Substitutions in a minibinder against ferrous iron transport protein A

The target is ferrous iron transport protein A from Eubacteriales, or possibly one domain of it.

Target sequence: MMAYDEKRGMEMEINLDRLMPGFHGVVTSVNTDEMLRLRLRDFGLVTGTKVTVRYKSPDGGVTALELRGTVVALRTCELRKIRVRLI

Starting binder: GVVIRLETRGEEEDSAWFVLTLTSGDGREATVRLKLAKAVLSSEEFSEVALEIALERAASEVGEEALREVDPEELARLAAEIQAVAERIERQ

Every structure and binding outcome here comes from prediction, and nothing has been measured.

1. Problem: The binder's Glu45, in its second helix, only grazes the target's Tyr55. What does E45L do to the starting design, our baseline? Solution: The modelled interface deteriorates, and the variant has no reliable pose. So faint an original contact does not explain the loss.

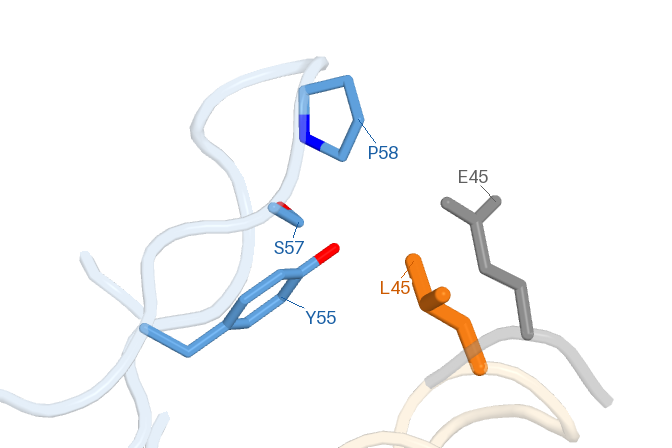
E45L near the target's Tyr55, Ser57 and Pro58, with the old side chain gray, the new one orange and target residues blue. These views use one predicted model apiece and draw its polar contacts as dashes; some don't hold up in repeat predictions, and the text doesn't count them.

2. Problem: Glu12, on the binder's first strand, forms a salt bridge with the target's Arg39. What follows from E12A? Solution: The modelled interface deteriorates, leaving the binder's placement uncertain. Alanine cannot pair with arginine, so the missing charge may be responsible.

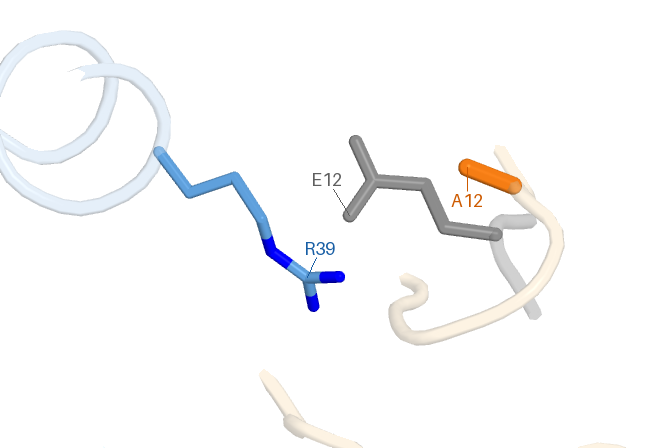
E12A beside the target's Arg39.

3. Problem: E45D shortens the binder's glutamate at the fringe of the target's Tyr55 but keeps its charge. How does it fare? Solution: The modelled interface deteriorates, with no trustworthy pose. Negative charge alone is apparently not enough; aspartate's shorter reach or weaker taste for helices could matter.

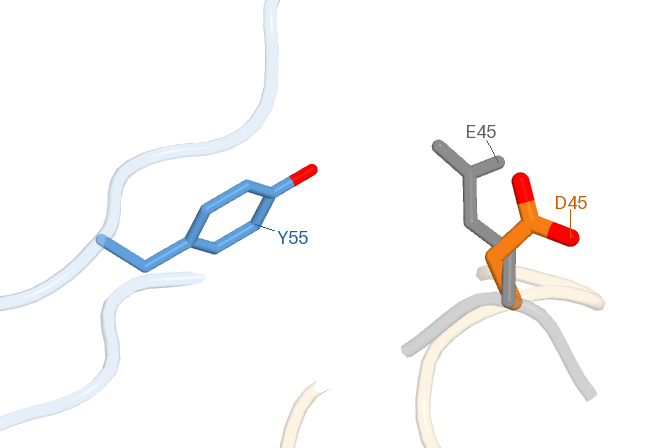
E45D beside the target's Tyr55.

4. Problem: The binder's Glu12 pairs with the target's Arg39, which Ser15 on the binder's second strand just brushes. What if E12K and S15D come together? Solution: The modelled interface deteriorates, and no dependable arrangement emerges. Lysine could repel Arg39, though its effect cannot be separated from the aspartate's.

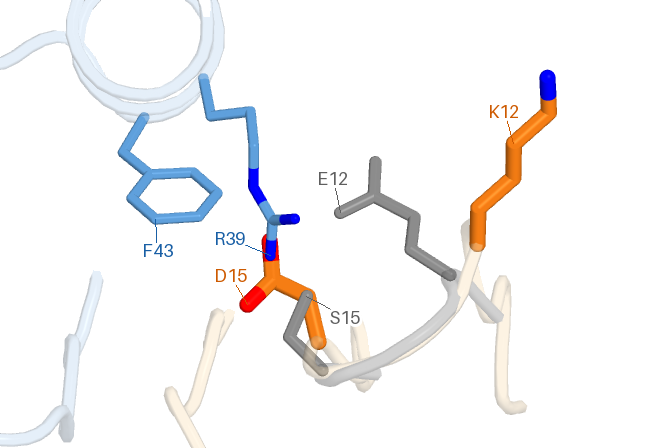
S15D and E12K near the target's Arg39 and Phe43.

5. Problem: Arg33, on the binder's third strand, hydrogen-bonds to the target's Thr70 and Arg68 backbone, and pairs backbone to backbone with Gly69 and Val71. Val49, in the binder's second helix, rests on the target's Tyr55. What do R33I and V49A do? Solution: Together they make the modelled interface deteriorate, and the pose is unresolved. Isoleucine lacks arginine's side-chain hydrogen bonding, a possible cause, but neither substitution is isolated.

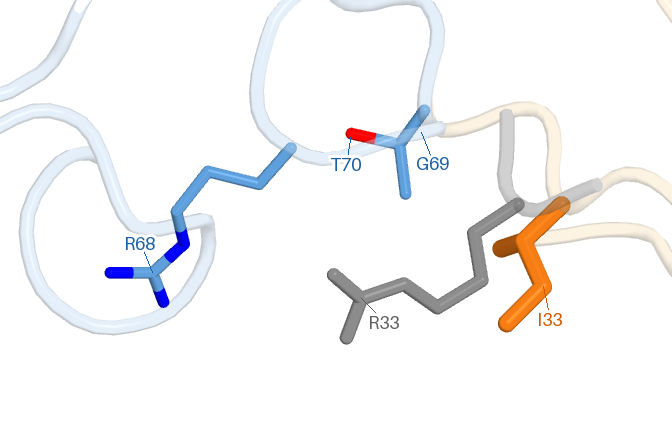
R33I with the target's Arg68, Gly69 and Thr70.

6. Problem: Phe46, in the binder's second helix, lies against the target's Ser57 and Val62. What is the effect of F46S? Solution: The modelled interface deteriorates and cannot be pinned down. Serine is probably too small to replace the ring's cover over Val62.

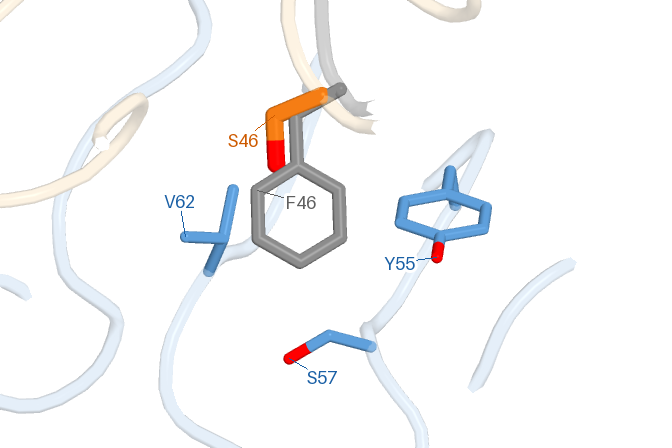
F46S with the target's Tyr55, Ser57 and Val62.

7. Problem: The binder's Arg33 runs along the target from Arg68 to Val71, and its Glu56, in the second helix, forms a salt bridge with the target's Arg54. How do R33K and E56H compare? Solution: The modelled interface deteriorates, with no convincing pose. Lysine offers fewer hydrogen-bonding options and histidine gives up the negative charge; either may contribute.

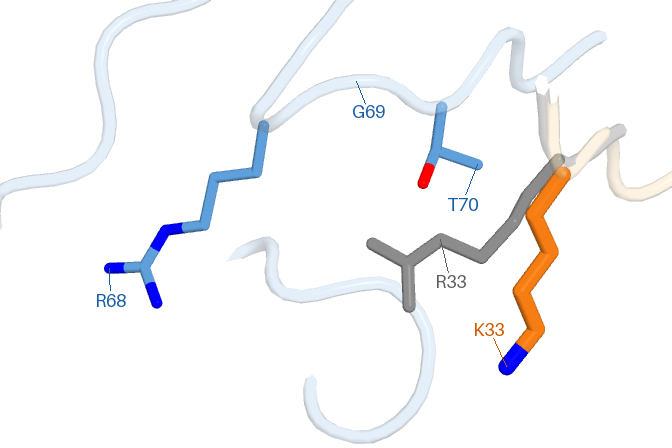
R33K with the target's Arg68, Gly69 and Thr70.

8. Problem: Leu36, on the binder's third strand, hardly meets the target's Ala73. Does L36I matter? Solution: It does: the modelled interface deteriorates, and the binder's position is unclear. The contacts give no explanation, though altered branching might disturb the binder's own packing.

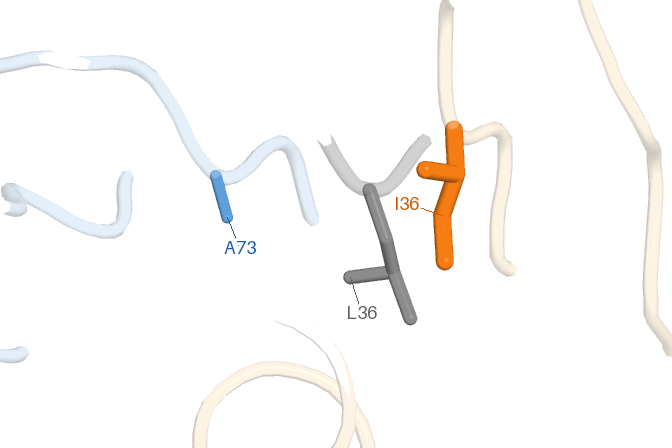
L36I beside the target's Ala73.

9. Problem: What comes of E45K, which reverses the charge of the binder's Glu45 at the edge of the target's Tyr55? Solution: The modelled interface deteriorates, again without a reliable pose. Nonpolar, shorter acidic and basic replacements all trail glutamate, for reasons the contacts do not reveal.

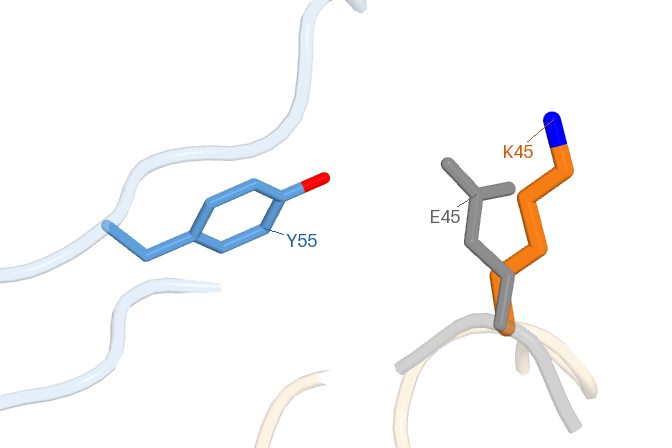
E45K beside the target's Tyr55.

10. Problem: Ala39, in the binder's first helix, sits against the target's Arg75. What does A39S bring? Solution: The modelled interface improves, and this variant becomes the baseline. Ser39 still meets Arg75, and a small polar group plausibly suits that charged neighbour. Elsewhere, the binder's Lys35 gains a hydrogen bond to the target's Asp42 backbone but leaves Val72. The binder's Glu12 loses its salt bridge to the target's Arg39, so that pairing is not indispensable.

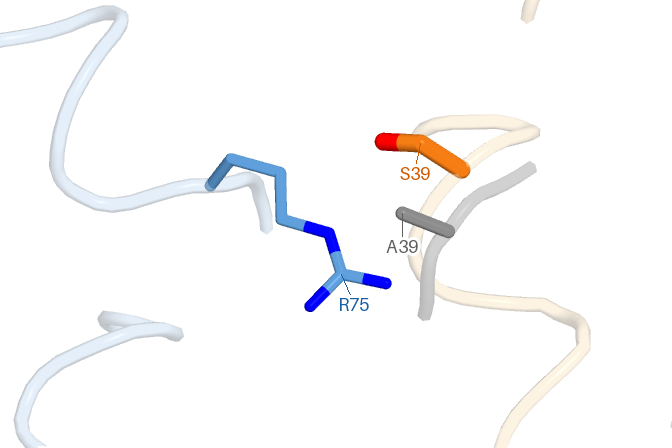
A39S beside the target's Arg75.

11. Problem: Val40, in the binder's first helix, nestles among the target's Val62, Ala73 and Leu74. What happens with V40F? Solution: The modelled interface deteriorates sharply, and no credible pose remains. The site is nonpolar but probably too tight for a ring.

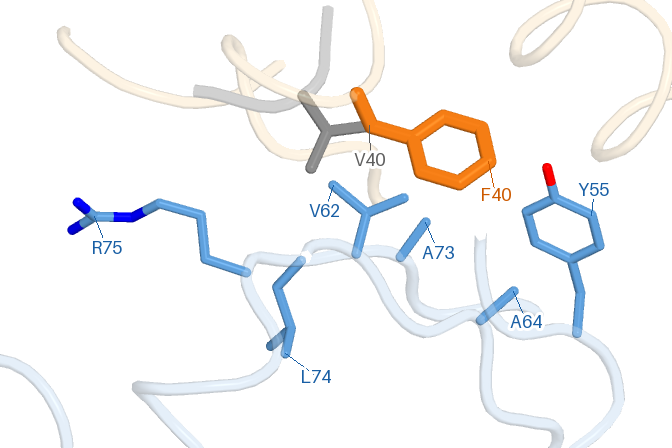
V40F amid the target's Val62, Ala73 and Leu74.

12. Problem: The binder's Arg33 lies on the target's Thr70 and pairs with the Val71 backbone, while its Phe46 touches the target's Val62, Ala64 and Ala73. What do R33W and F46W produce? Solution: A large deterioration of the modelled interface, with the placement in doubt. Either tryptophan could be too bulky for its site.

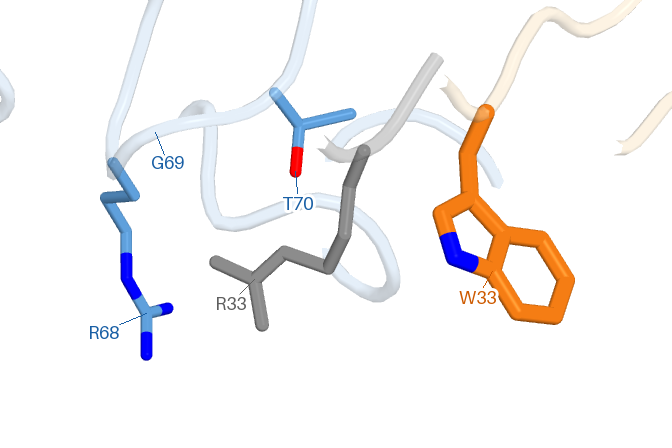
R33W with the target's Arg68, Gly69 and Thr70.

13. Problem: Ala37, on the binder's third strand, touches the target's Phe43 and Leu74 and pairs with the Ala73 backbone. The binder's Val49 rests on the target's Tyr55. How do A37L and V49W fare? Solution: The modelled interface deteriorates. The original contacts persist, while Leu37 also reaches the target's Arg39, and Trp49 reaches its Ser57 and Ala64. Wider contact need not mean better fit, and one or both side chains may crowd the surface.

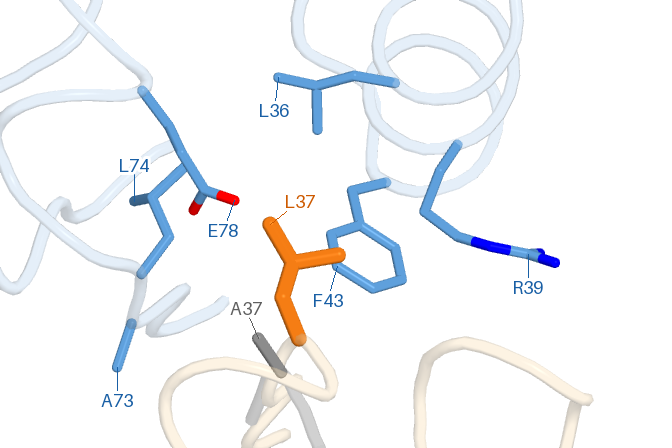
A37L near the target's Arg39, Phe43, Ala73 and Leu74.

14. Problem: The binder's Ser39 leans on the target's Arg75. What does S39W do? Solution: The modelled interface deteriorates, even though Trp39 keeps Arg75 and extends to the target's Val62 and Leu74. With serine ahead of both alanine and tryptophan, this position seems to prefer something small and polar.

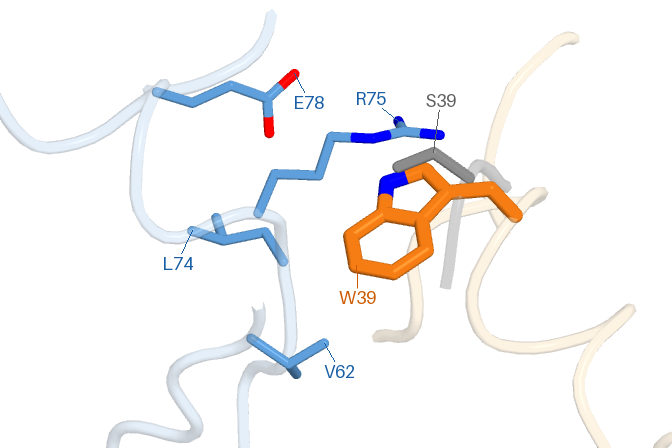
S39W with the target's Val62, Leu74 and Arg75.

15. Problem: Lys35, on the binder's third strand, touches the target's Phe43, hydrogen-bonds to the Asp42 backbone and pairs with the Val71 and Ala73 backbone. The binder's Val49 contacts the target's Tyr55. What results from K35F with V49A? Solution: The modelled interface improves, and both substitutions enter the baseline. Phe35 keeps the strand pairing and settles among the target's Leu36, Arg39, Leu40, Phe43, Val72 and Leu74, while Ala49 still meets Tyr55. The binder's Glu12 regains its salt bridge, and its Trp17 now touches the target's Arg39 and Phe43. A ring plausibly suits this largely hydrophobic pocket better than lysine, but the credit belongs to the pair.

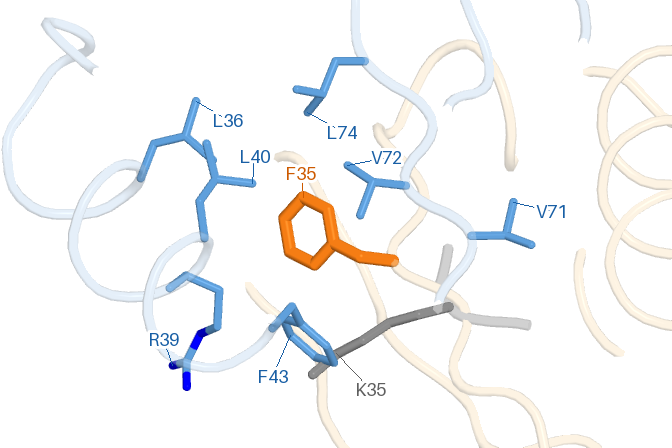
K35F among the target's Leu36, Arg39, Leu40, Phe43, Val72 and Leu74.

16. Problem: Ala54, in the binder's second helix, makes only glancing contact with the target's Val71. What follows from A54R? Solution: The modelled interface deteriorates markedly, yielding no dependable pose. There may be little room for a long side chain beside the paired strands.

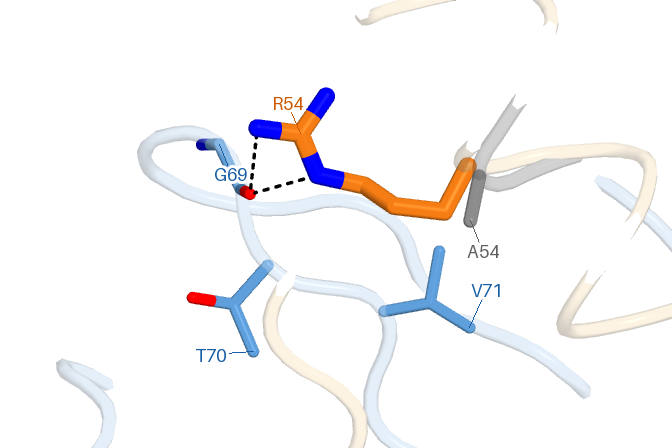
A54R near the target's Gly69, Thr70 and Val71.

17. Problem: The binder's Ala54 skims the target's Val71, and Arg57, on the same binder helix, forms a salt bridge with the target's Glu66. What about A54Y with R57M? Solution: Here the modelled interface deteriorates greatly, and the pose is indeterminate. Crowding at position 54 would fit the arginine result, but methionine also cannot form the salt bridge, so the cause stays open.

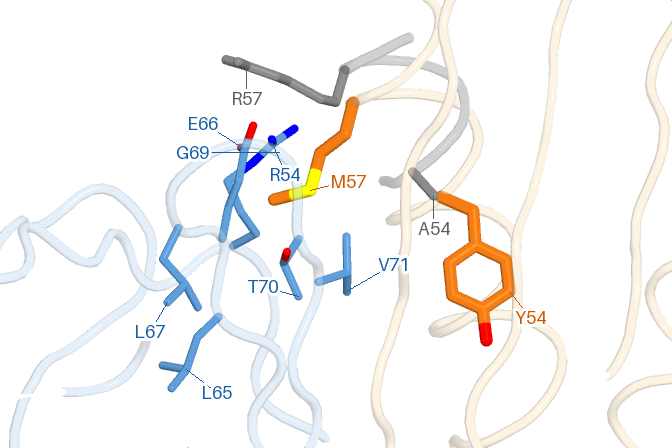
R57M and A54Y near the target's Arg54, Glu66 and Val71.

18. Problem: The binder's Phe46 now contacts the target's Tyr55, Ser57 and Val62. What does the added hydroxyl of F46Y change? Solution: The modelled interface improves greatly, giving a new baseline. Tyr46 hydrogen-bonds to the target's Asp59 and lies against Gly61, Val62 and Arg75. Tyrosine likely succeeds by keeping a ring on Val62 while offering a donor to the acidic loop. Other contacts shift too: the binder's Asp14 bonds to the target's Leu36 backbone, and its Phe35 leaves the target's Leu74.

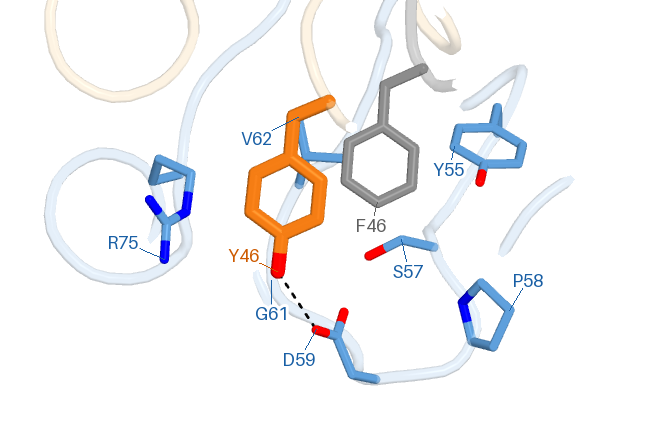
F46Y with the target's Asp59, Gly61, Val62 and Arg75.

19. Problem: The binder's Glu12 forms a salt bridge with the target's Arg39. Its Arg33 touches the target's Phe43, hydrogen-bonds to Thr70 and pairs with the Gly69 and Val71 backbone. What do E12W and R33Y do? Solution: The modelled interface deteriorates, so the baseline stands. Both rings retain the packing, and the strands stay paired, but the salt bridge and the Thr70 hydrogen bond disappear. Either polar loss could account for the decline.

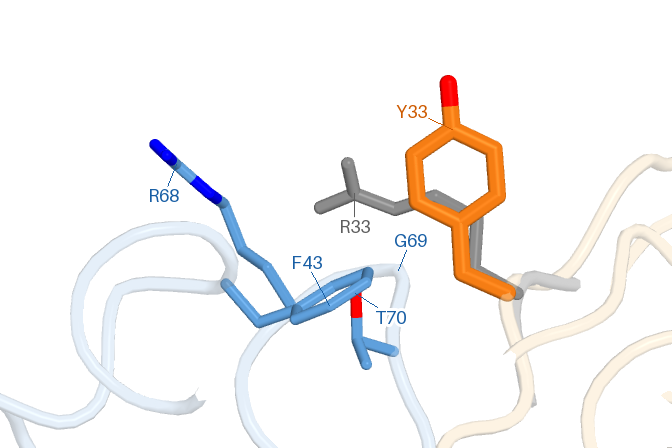
R33Y with the target's Phe43, Gly69 and Thr70.

The best design is variant 18, which carries K35F, A39S, F46Y and V49A. Its modelled interface is far better than the starting one and is predicted with confidence.

Final binder: GVVIRLETRGEEEDSAWFVLTLTSGDGREATVRLFLAKSVLSSEEYSEAALEIALERAASEVGEEALREVDPEELARLAAEIQAVAERIERQ

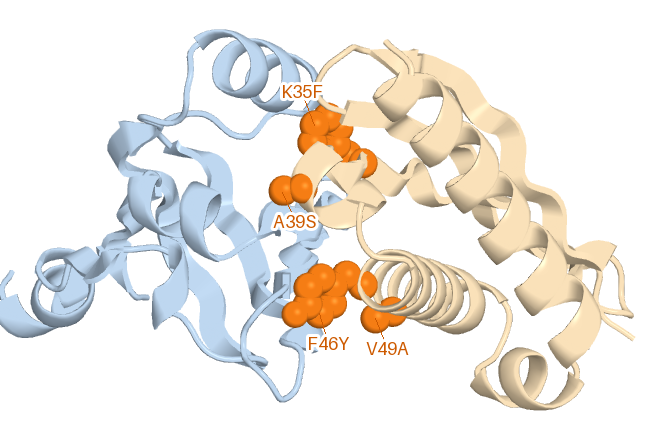
The final complex, with the target pale blue, the binder pale orange and side chains that differ from the start as orange spheres.

The predictions favor a binder whose strand pairs, through positions 33, 35 and 37, with the backbone of the target's Gly69, Val71 and Ala73. They favor tyrosine at binder position 46, covering the target's Val62 and bonding to Asp59. Phenylalanine at 35 fills the pocket by the target's Leu36, Leu40 and Phe43, though it was tested only alongside alanine at 49. Position 39 prefers serine, which in the final model meets the target's Arg75 and hydrogen-bonds to Glu78.

Around these, the predictions support keeping the binder's Glu12 opposite the target's Arg39, its Arg33 on the target's Thr70 and its Arg57 opposite the target's Glu66, although the evidence for both arginines comes only from paired substitutions. The binder's Leu36 and Glu45 are also best kept, despite their faint contacts. The main thing to avoid is extra bulk at binder positions 39, 40 and 54, and possibly at 37 and 49, where compact side chains appear to let the surfaces meet.